Design review: a nanobody against the phosphocarrier protein HPr

The target is the phosphocarrier protein HPr from Negativicutes, a small protein that relays phosphate groups during bacterial sugar uptake. The sequence used here may be one domain of it.

Target sequence: MEALVTIINKSGVHARPAAMLAQMGRRYTSKITYTAKGITADGKNIIPIINLGLSCGTQVLITAEGDDEQEAIKALSELVNNRFGEHQ

The binder is a nanobody, a single antibody domain that mostly grips its target with three variable loops, CDR1, CDR2 and CDR3.

Starting binder sequence: QVQLVESGGGLVQAGGSLRLSCAASGSLSGLLDAGWYRQAPGKQRELVAVILSNGEANYADSVEGRSTISSDNAKNTVYLQLSSLKPEDTAVYYCNANLRKGGDPGDSEDYWGQGTQVTVSS

This is the structural model for those sequences.
Amino acid sequence: MEALVTIINKSGVHARPAAMLAQMGRRYTSKITYTAKGITADGKNIIPIINLGLSCGTQVLITAEGDDEQEAIKALSELVNNRFGEHQ
Amino acid sequence: QVQLVESGGGLVQAGGSLRLSCAASGSLSGLLDAGWYRQAPGKQRELVAVILSNGEANYADSVEGRSTISSDNAKNTVYLQLSSLKPEDTAVYYCNANLRKGGDPGDSEDYWGQGTQVTVSS
Repeated sequence: MEALVTIINKSGVHARPAAMLAQMGRRYTSKITYTAKGITADGKNIIPIINLGLSCGTQVLITAEGDDEQEAIKALSELVNNRFGEHQ
Repeated sequence: QVQLVESGGGLVQAGGSLRLSCAASGSLSGLLDAGWYRQAPGKQRELVAVILSNGEANYADSVEGRSTISSDNAKNTVYLQLSSLKPEDTAVYYCNANLRKGGDPGDSEDYWGQGTQVTVSS
């Protein structure tokens, strides 16, 4: 299952948001990846997520494959769309 | 307004060590996360290390086992200790910090230093 989201918080995916994504992803058994700029990153690991360079305005493809893939895509998309709890 | 100023770079022999410092012009008590990045000539900027507000540190594979990131709120400074330096570590090193603006953790700002050159000779 896939979802295309846009990073909308001003600071982008710095270490705190990357940790939120990795920690949320670890709650699901599905294989989770983020794809941007032609690079695919493990969605359960902070380092490759940061290395994608997900700045504000960047489109990122979230992929989840497994028994809980629908719940995973929903939760991860909500984190992005809610600006990781950042007001800007 | 916070300014970040890196120091501690320079020329070192392979196998040597350096401690990079990132001094903030304001309080780091609101620090959400900080990190060190590097950029070699002709390459894209890459992550070296990050530290979260809870003290959790994460390292790029290329420096894991020979680097330590830390923060000192009393000195408003973020540190990167590098050891067993290799010529491949030659780069400009940049400090990054994301700070809470005001009392609400959801109101954050992103700051970058100007960089410090590290050159490792073989």

Residues are numbered straight along each chain, not by an antibody scheme. Structures and changes in binding alike are computed here; nothing has been measured.

The site combines two helical stretches of the target with nearby loops. One helix offers A15 and R16, next to H14 in a loop; the other offers the greasy pair I47 and I50, with I46 and N51 alongside. The chain's end adds H87 and Q88. In the starting binder, D33 in CDR1 hydrogen-bonds to H14 and, through its side chain, to the backbone of A15 and R16, while L32 packs against R16. Framework residues Y37 and L47 and CDR2 residues V50, L52 and N58 cover the helices. In CDR3, N98 lies against H14, D104 and G106 hydrogen-bond to H87, and D107 hydrogen-bonds to Q88. This is the first current lead, and each round mutates whichever design holds that place.

Modeling suggests that, upon Y59->Q, the binder retains its affinity for the target. Y59 sits in CDR2 at the rim of the interface, where it only grazes the target's I47, and the glutamine does the same. With so little contact at stake, a neutral result is unsurprising. The lead stays as it was.

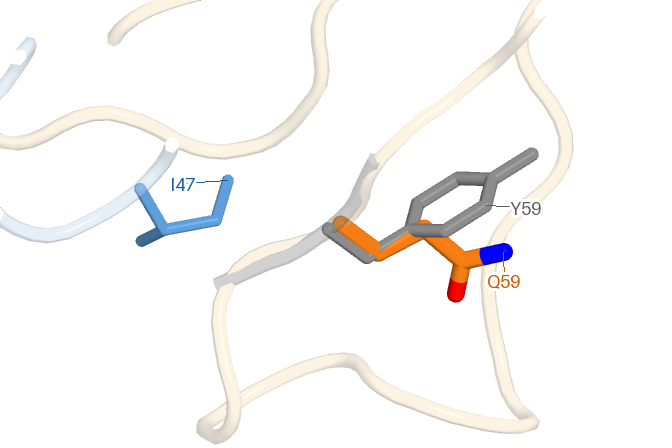
Y59->Q in CDR2, with the old side chain in gray, the new one in orange and the target's I47 in blue. In every panel, a dashed line is a polar contact in that particular model; the text counts only contacts that most of the models share.

If E56->Y + D107->H is engineered into this binder, the target is predicted to find it a looser partner. E56, in CDR2, has no lasting contact with the target, and neither does the tyrosine. In CDR3, the histidine keeps D107's hydrogen bond to the target's Q88 and even packs on it. The contacts therefore do not explain the loss, and the lead is unchanged.

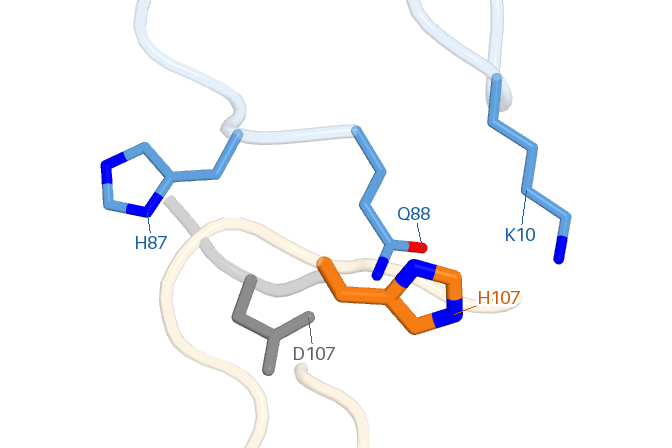
D107->H in CDR3, near the target's K10, H87 and Q88.

Owing to V50->W + Y59->M + G106->N, the complex weakens greatly, by prediction. V50 packs on the target's A15 and I50, Y59 grazes I47, and G106 pairs backbone to backbone with H87. With all three changed, the model finds no placement it can trust. Tryptophan is much bulkier than valine and may crowd the helices, but the round cannot separate the three mutations. The lead stands.

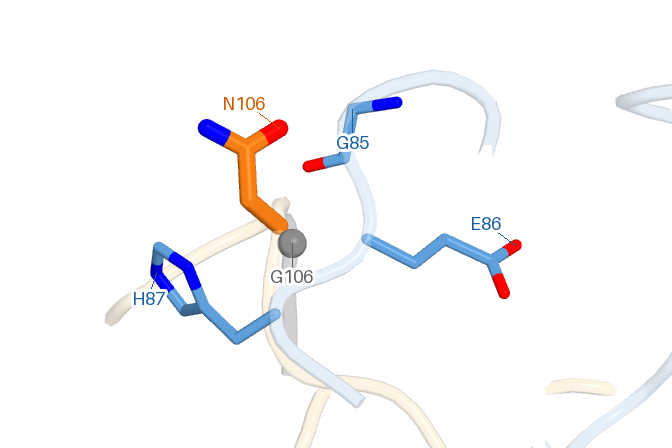
G106->N in CDR3, beside the target's G85, E86 and H87.

The A34->M + A57->T + G106->F variant is likely to bind the target far less avidly than the running best. A34 in CDR1 and A57 in CDR2 have no steady target contact, whereas G106 holds its backbone pairing with the target's H87. The variant has no reliable predicted position, so its new contacts cannot be read, nor can the loss be pinned on any one mutation. None is carried forward.

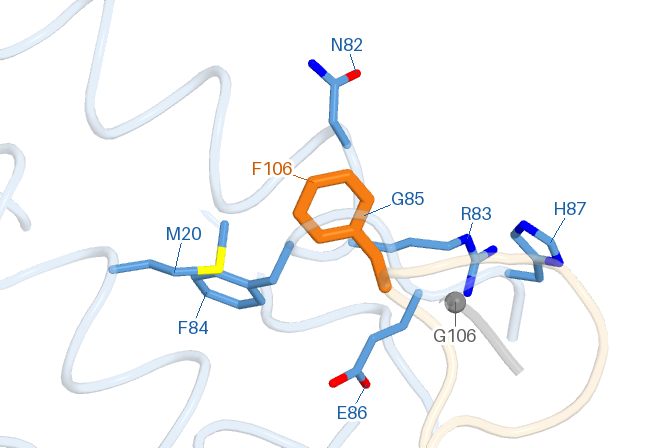
G106->F, laid onto the earlier design's pose, near the target's M20, N82, R83, F84, G85, E86 and H87.

It is through N58->L + G106->F + S108->G that the binder is modified, and its predicted affinity for the target falls sharply. N58 in CDR2 packs on the target's I46 and I47, G106 pairs with H87, and S108 lightly touches S11 and E86. Leucine would seem at home against two isoleucines, yet the modelled complex loses its footing. Which mutation is to blame remains open, and the lead is kept.

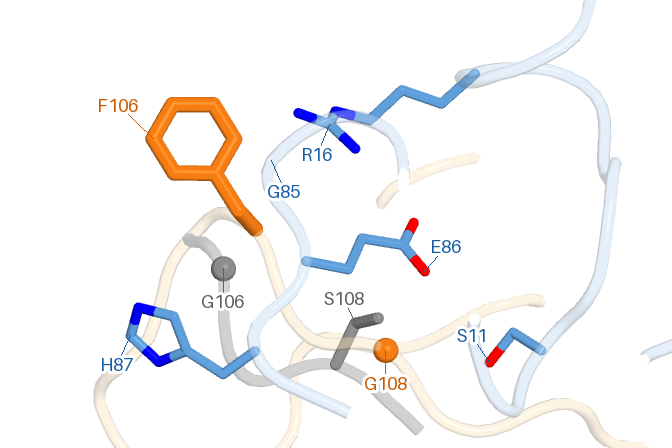
G106->F and S108->G in CDR3, with the target's S11, R16, G85, E86 and H87.

Under G106->Y, the interface with the target is expected to become neither stronger nor weaker. The glycine's backbone pairing with the target's H87 disappears, while the tyrosine ring packs on R16 and E86. The new side-chain contact plausibly makes up for the lost hydrogen bond. The mutation is not adopted, but it shows that a large aromatic residue can be accommodated here.

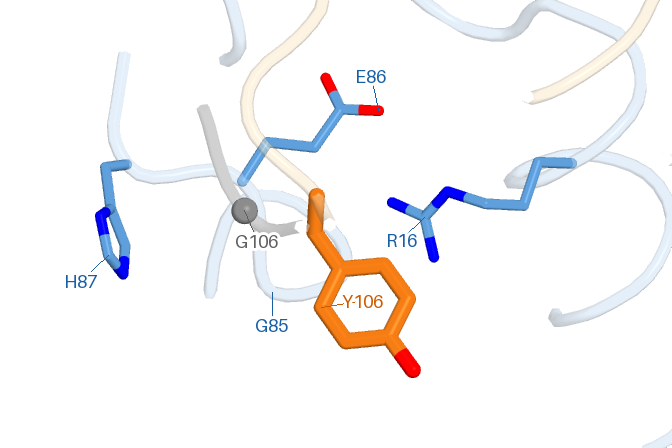
G106->Y in CDR3, with the target's R16, G85, E86 and H87.

Modeling suggests that, upon D33->N, the binder loses a great deal of affinity for the target. D33 bonds to the target's H14 and to the backbone of A15 and R16, and also packs on H14 and A15. Asparagine is almost the same size but carries no charge, and with it the complex has no dependable pose. Aspartate's negative charge probably matters here. D33 stays.

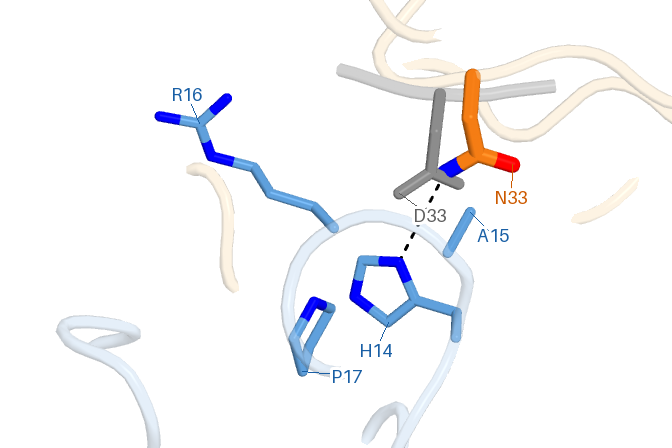
D33->N in CDR1, facing the target's H14, A15, R16 and P17.

If D33->I + E56->Q + N98->E is engineered into this binder, the target is predicted to find it a looser partner. I33 still packs on the target's A15 and R16 but forms no hydrogen bonds. Q56 brushes Q23 and R26, and E98 replaces N98's packing on H14 with a hydrogen bond. The binder also shifts: V50 and L52 gain I46, while Y37 loses I50, L47 loses its backbone bond to N51, and V50 loses A15. Isoleucine's inability to replace aspartate's polar contacts may contribute. The lead is unchanged.

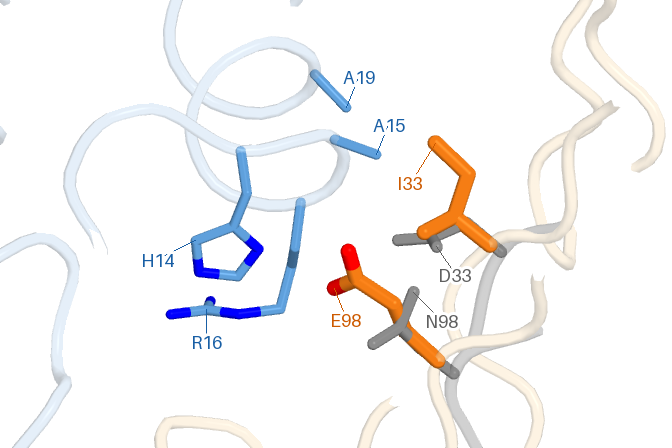
D33->I and N98->E, with the old binder laid onto the new pose, near the target's H14, A15, R16 and A19.

Owing to D33->T, the complex weakens, by prediction. T33 packs on the target's A15 and R16, but the bonds to H14 and to the helix backbone are gone. Elsewhere, E56 gains a hydrogen bond to Q23 and a salt bridge with R26, while L32 loses R16 and V50 loses both A15 and I50. The new polar contacts apparently do not repay what is lost. Aspartate remains in the lead.

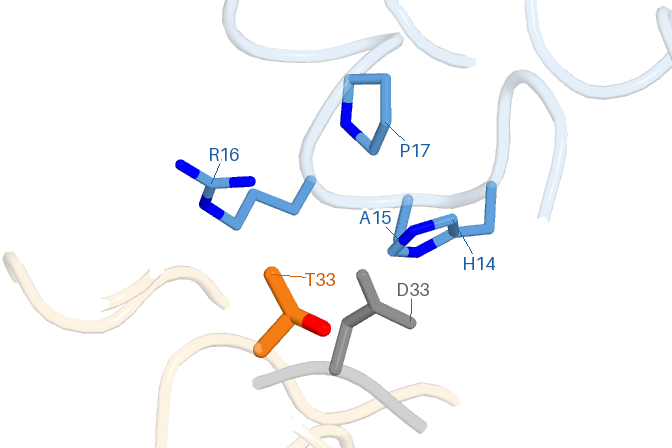
D33->T in CDR1, with the target's H14, A15, R16 and P17.

The D33->R + G106->P variant is likely to bind the target far less avidly than the running best. The first mutation replaces the acid that serves H14 and the A15–R16 backbone; the second alters the glycine paired with H87. No credible pose emerges. Arginine reverses the charge at 33 and sits close to the target's own R16, so repulsion is a fair suspicion, though proline may share the blame. Neither mutation is kept.

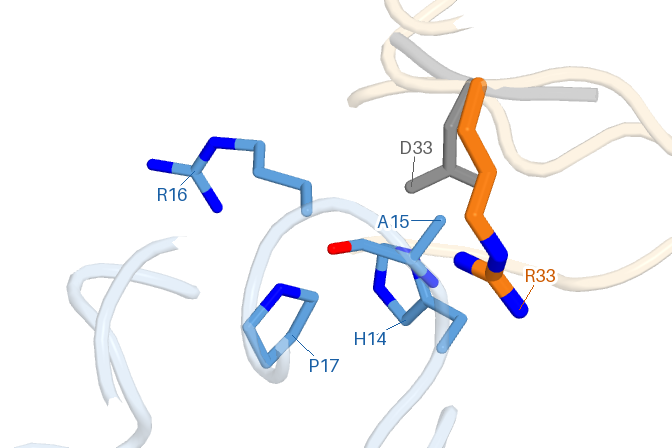
D33->R, laid onto the earlier design's pose, near the target's H14, A15, R16 and P17.

It is through Y59->V + G106->F + S108->I that the binder is modified, and its predicted affinity for the target rises. V59 grazes I47 just as the tyrosine did. F106 keeps the backbone pairing with the target's H87 and adds packing on G85 and E86, while I108 turns S108's light touch on S11 and E86 into real packing. More nonpolar surface in CDR3 probably helps, although the three mutations are not separated. All three carry forward in a new current lead.

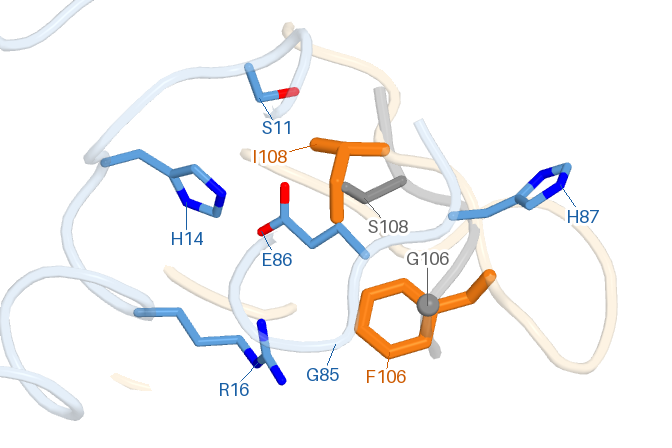
G106->F and S108->I in CDR3, with the target's S11, H14, R16, G85, E86 and H87.

Under D33->Q + L52->R, the interface with the target is expected to become much weaker. In the current lead, D33 keeps its bonds to H14 and to the backbone of A15 and R16, and L52 in CDR2 packs on A15 and A19. The variant has no pose worth trusting. Glutamine lacks aspartate's charge, and arginine puts a charge where leucine met two alanines; either could hurt. The lead holds.

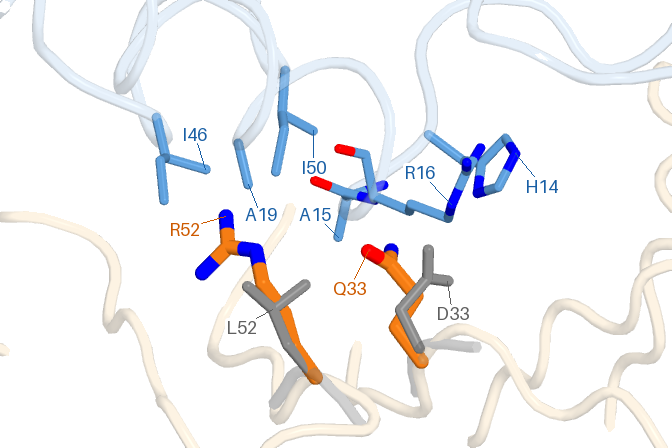
D33->Q and L52->R, laid onto the earlier design's pose, near the target's H14, A15, R16, A19, I46 and I50.

Modeling suggests that, upon L52->K + N58->V + P105->Q, the binder loses much of its affinity for the target. Before the change, L52 packs on the target's A15 and A19, N58 on I47, and P105 in CDR3 on H87. Afterwards, the binder's position is too uncertain to read. Lysine's charge is a poor match for the alanines, but the other two mutations may matter as well. Nothing is carried forward.

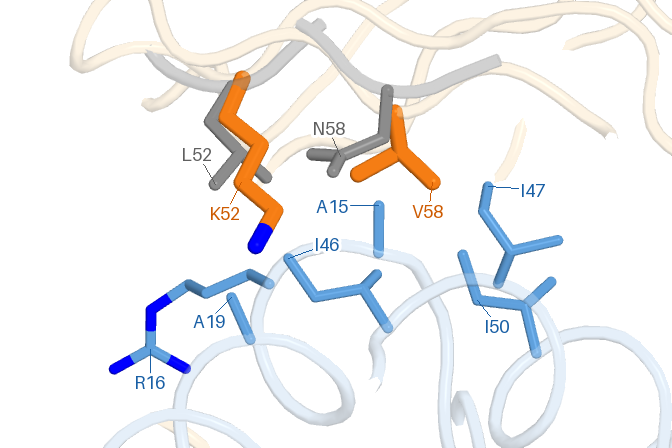
L52->K and N58->V, laid onto the earlier design's pose, near the target's A15, R16, A19, I46, I47 and I50.

If D33->T + L52->I is engineered into this binder, the target is predicted to find it a much looser partner. Threonine takes over from the aspartate that bonds to H14 and the helix backbone, and isoleucine from the leucine resting on A15 and A19. The model cannot settle on a position. Losing the acid is a likely contributor, while the effect of isoleucine, a close relative of leucine, cannot be judged. The lead stays.

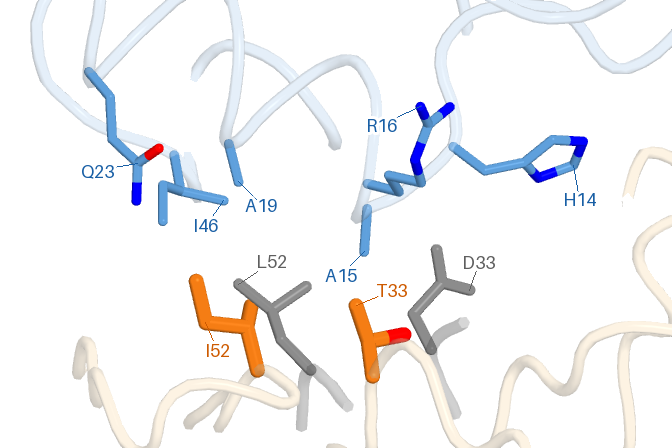
D33->T and L52->I, with the target's H14, A15, R16, A19, Q23 and I46.

Owing to N58->T, the complex weakens, by prediction. N58 packs on the target's I47; T58 does so too and adds I46. On contacts alone this looks like a gain, so they do not explain the result. Asparagine is retained.

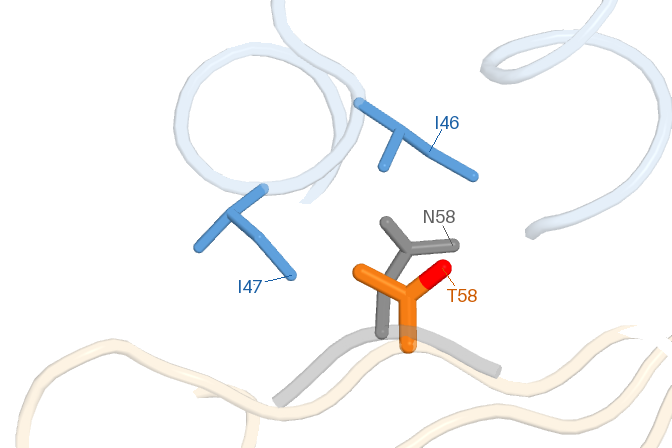
N58->T in CDR2, facing the target's I46 and I47.

The N58->S variant is likely to bind the target more avidly than the running best. Serine, smaller than asparagine, packs on the target's I47 just as its predecessor did. The listed contacts again give no reason for the change. S58 joins the earlier three mutations in the current lead.

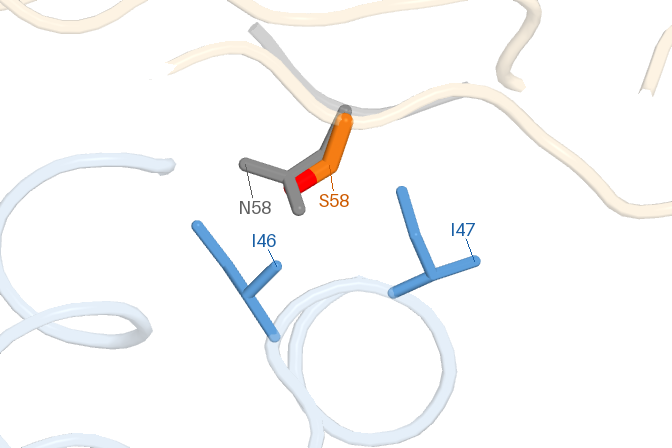
N58->S in CDR2, facing the target's I46 and I47.

It is through S58->W + N98->Y that the binder is modified, and its predicted affinity for the target rises. W58 packs on both I46 and I47, where serine reached only I47. Y98, in CDR3, packs on S11 as well as H14. L52 gains R16, while D107 loses its hydrogen bond to H87 and I108 its packing on S11. The broad aromatic side chains probably bury more of the surface, but their shares cannot be told apart. Both enter the current lead.

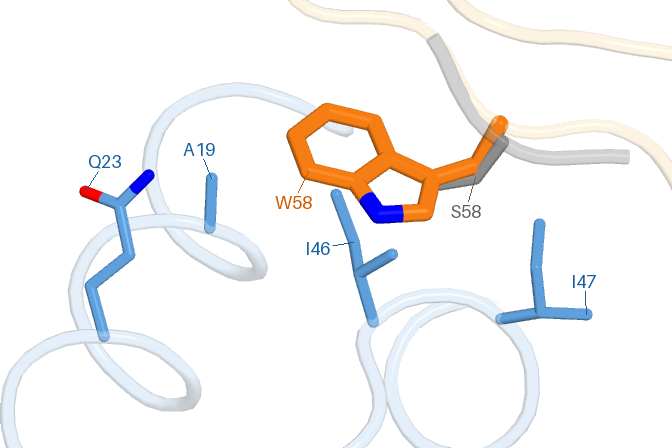
S58->W in CDR2, with the target's A19, Q23, I46 and I47.

Under D33->V + Y98->N, the interface with the target is expected to become much weaker. D33 is still bonding to H14 and to the backbone of R16, and Y98 is packing on S11 and H14. Once both are replaced, no convincing pose remains. Valine cannot form aspartate's side-chain hydrogen bonds, which probably matters, though losing the tyrosine may add to the damage. The lead keeps both residues.

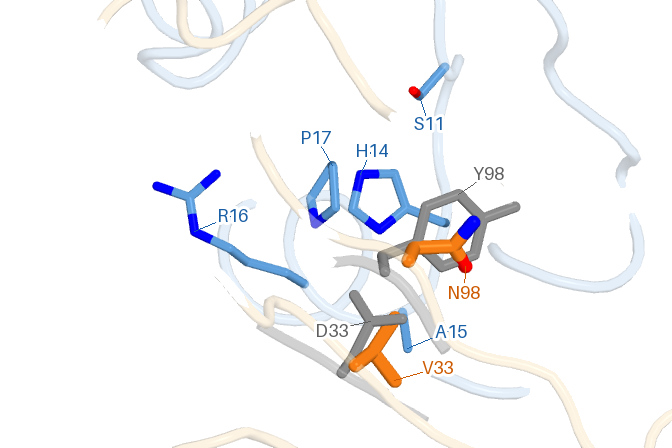
D33->V and Y98->N, laid onto the earlier design's pose, near the target's S11, H14, A15, R16 and P17.

Modeling suggests that, upon E56->Y + I108->D, the binder loses a great deal of affinity for the target. Y56 packs on Q23, which E56 only brushed, and D108 gives up I108's packing on E86 to bond to and pack on H87. The whole binder also adopts a different pose. An added acid near the target's E86 may be unwelcome, but the two mutations are not separated. Neither is adopted.

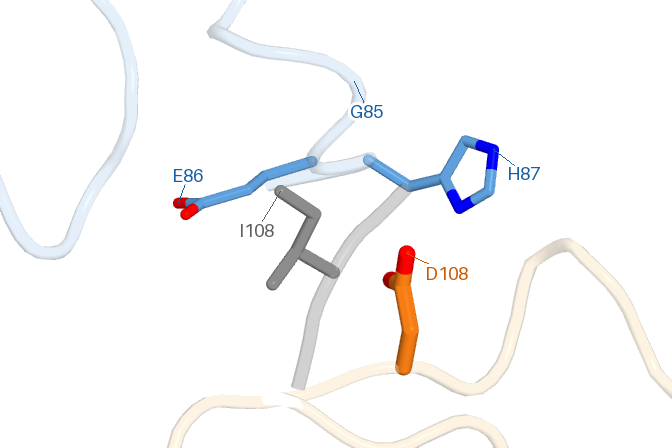
I108->D in CDR3, with the old binder laid onto the new pose, near the target's G85, E86 and H87.

The overall best is therefore the lead carrying N58->W, Y59->V, N98->Y, G106->F and S108->I, predicted to bind far better than the starting binder.

Best binder sequence: QVQLVESGGGLVQAGGSLRLSCAASGSLSGLLDAGWYRQAPGKQRELVAVILSNGEAWVADSVEGRSTISSDNAKNTVYLQLSSLKPEDTAVYYCNAYLRKGGDPFDIEDYWGQGTQVTVSS

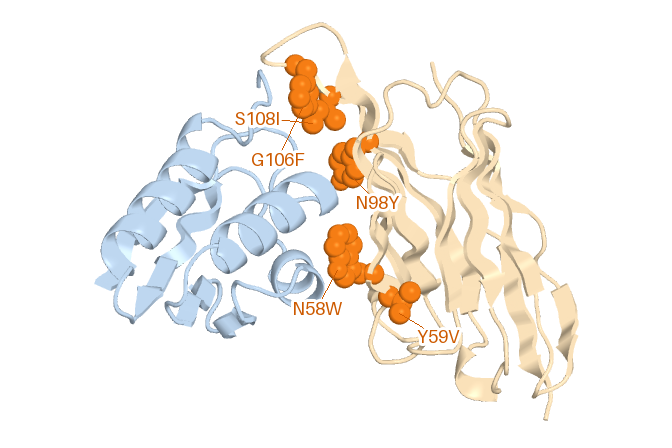
The whole complex, with the target in pale blue, the binder in pale orange and the side chains that differ from the start as orange spheres.

What does this target want from a binder? The predictions most clearly favor an acid at D33, beside H14 and the start of the A15–R16 helix. Asparagine and threonine both lose when tried alone, and every combination that replaces D33 loses too. A neutral or positively charged side chain there is best avoided.

Against the helices, the predictions favor nonpolar side chains at L47, V50 and L52. Every design that changes L52, whether to arginine, lysine or isoleucine, does much worse, but always alongside other mutations, so leucine is the cautious choice. V50 has only one replacement, tryptophan, also in a combination. Position 58 faces I46 and I47 and follows no simple rule: serine helps and threonine hurts when tried alone, leucine and valine appear in losing combinations, and tryptophan appears in a winning one. Tryptophan is the residue to start from, not a proven optimum.

In CDR3, the predictions favor tyrosine at 98, against S11 and H14, and a nonpolar residue at 108, against E86. Both come from combinations, as do the losses when Y98 returns to asparagine or I108 becomes aspartate. At 106, tyrosine alone is neutral, while phenylalanine appears in two losing combinations and one winning one, so its value seems to depend on its neighbors. Position 59 touches little, and glutamine there changes nothing noticeable.

The broader lesson is to keep the acid at D33, cover the isoleucines and the nearby loops with nonpolar or aromatic surface, and be wary of adding charge at 52 or 108. Contact lists alone are not enough to judge a mutation: at 58, threonine gains a contact and loses predicted affinity, while serine gains affinity with no new contact at all. Testing the winning mutations one at a time would show which of them matter.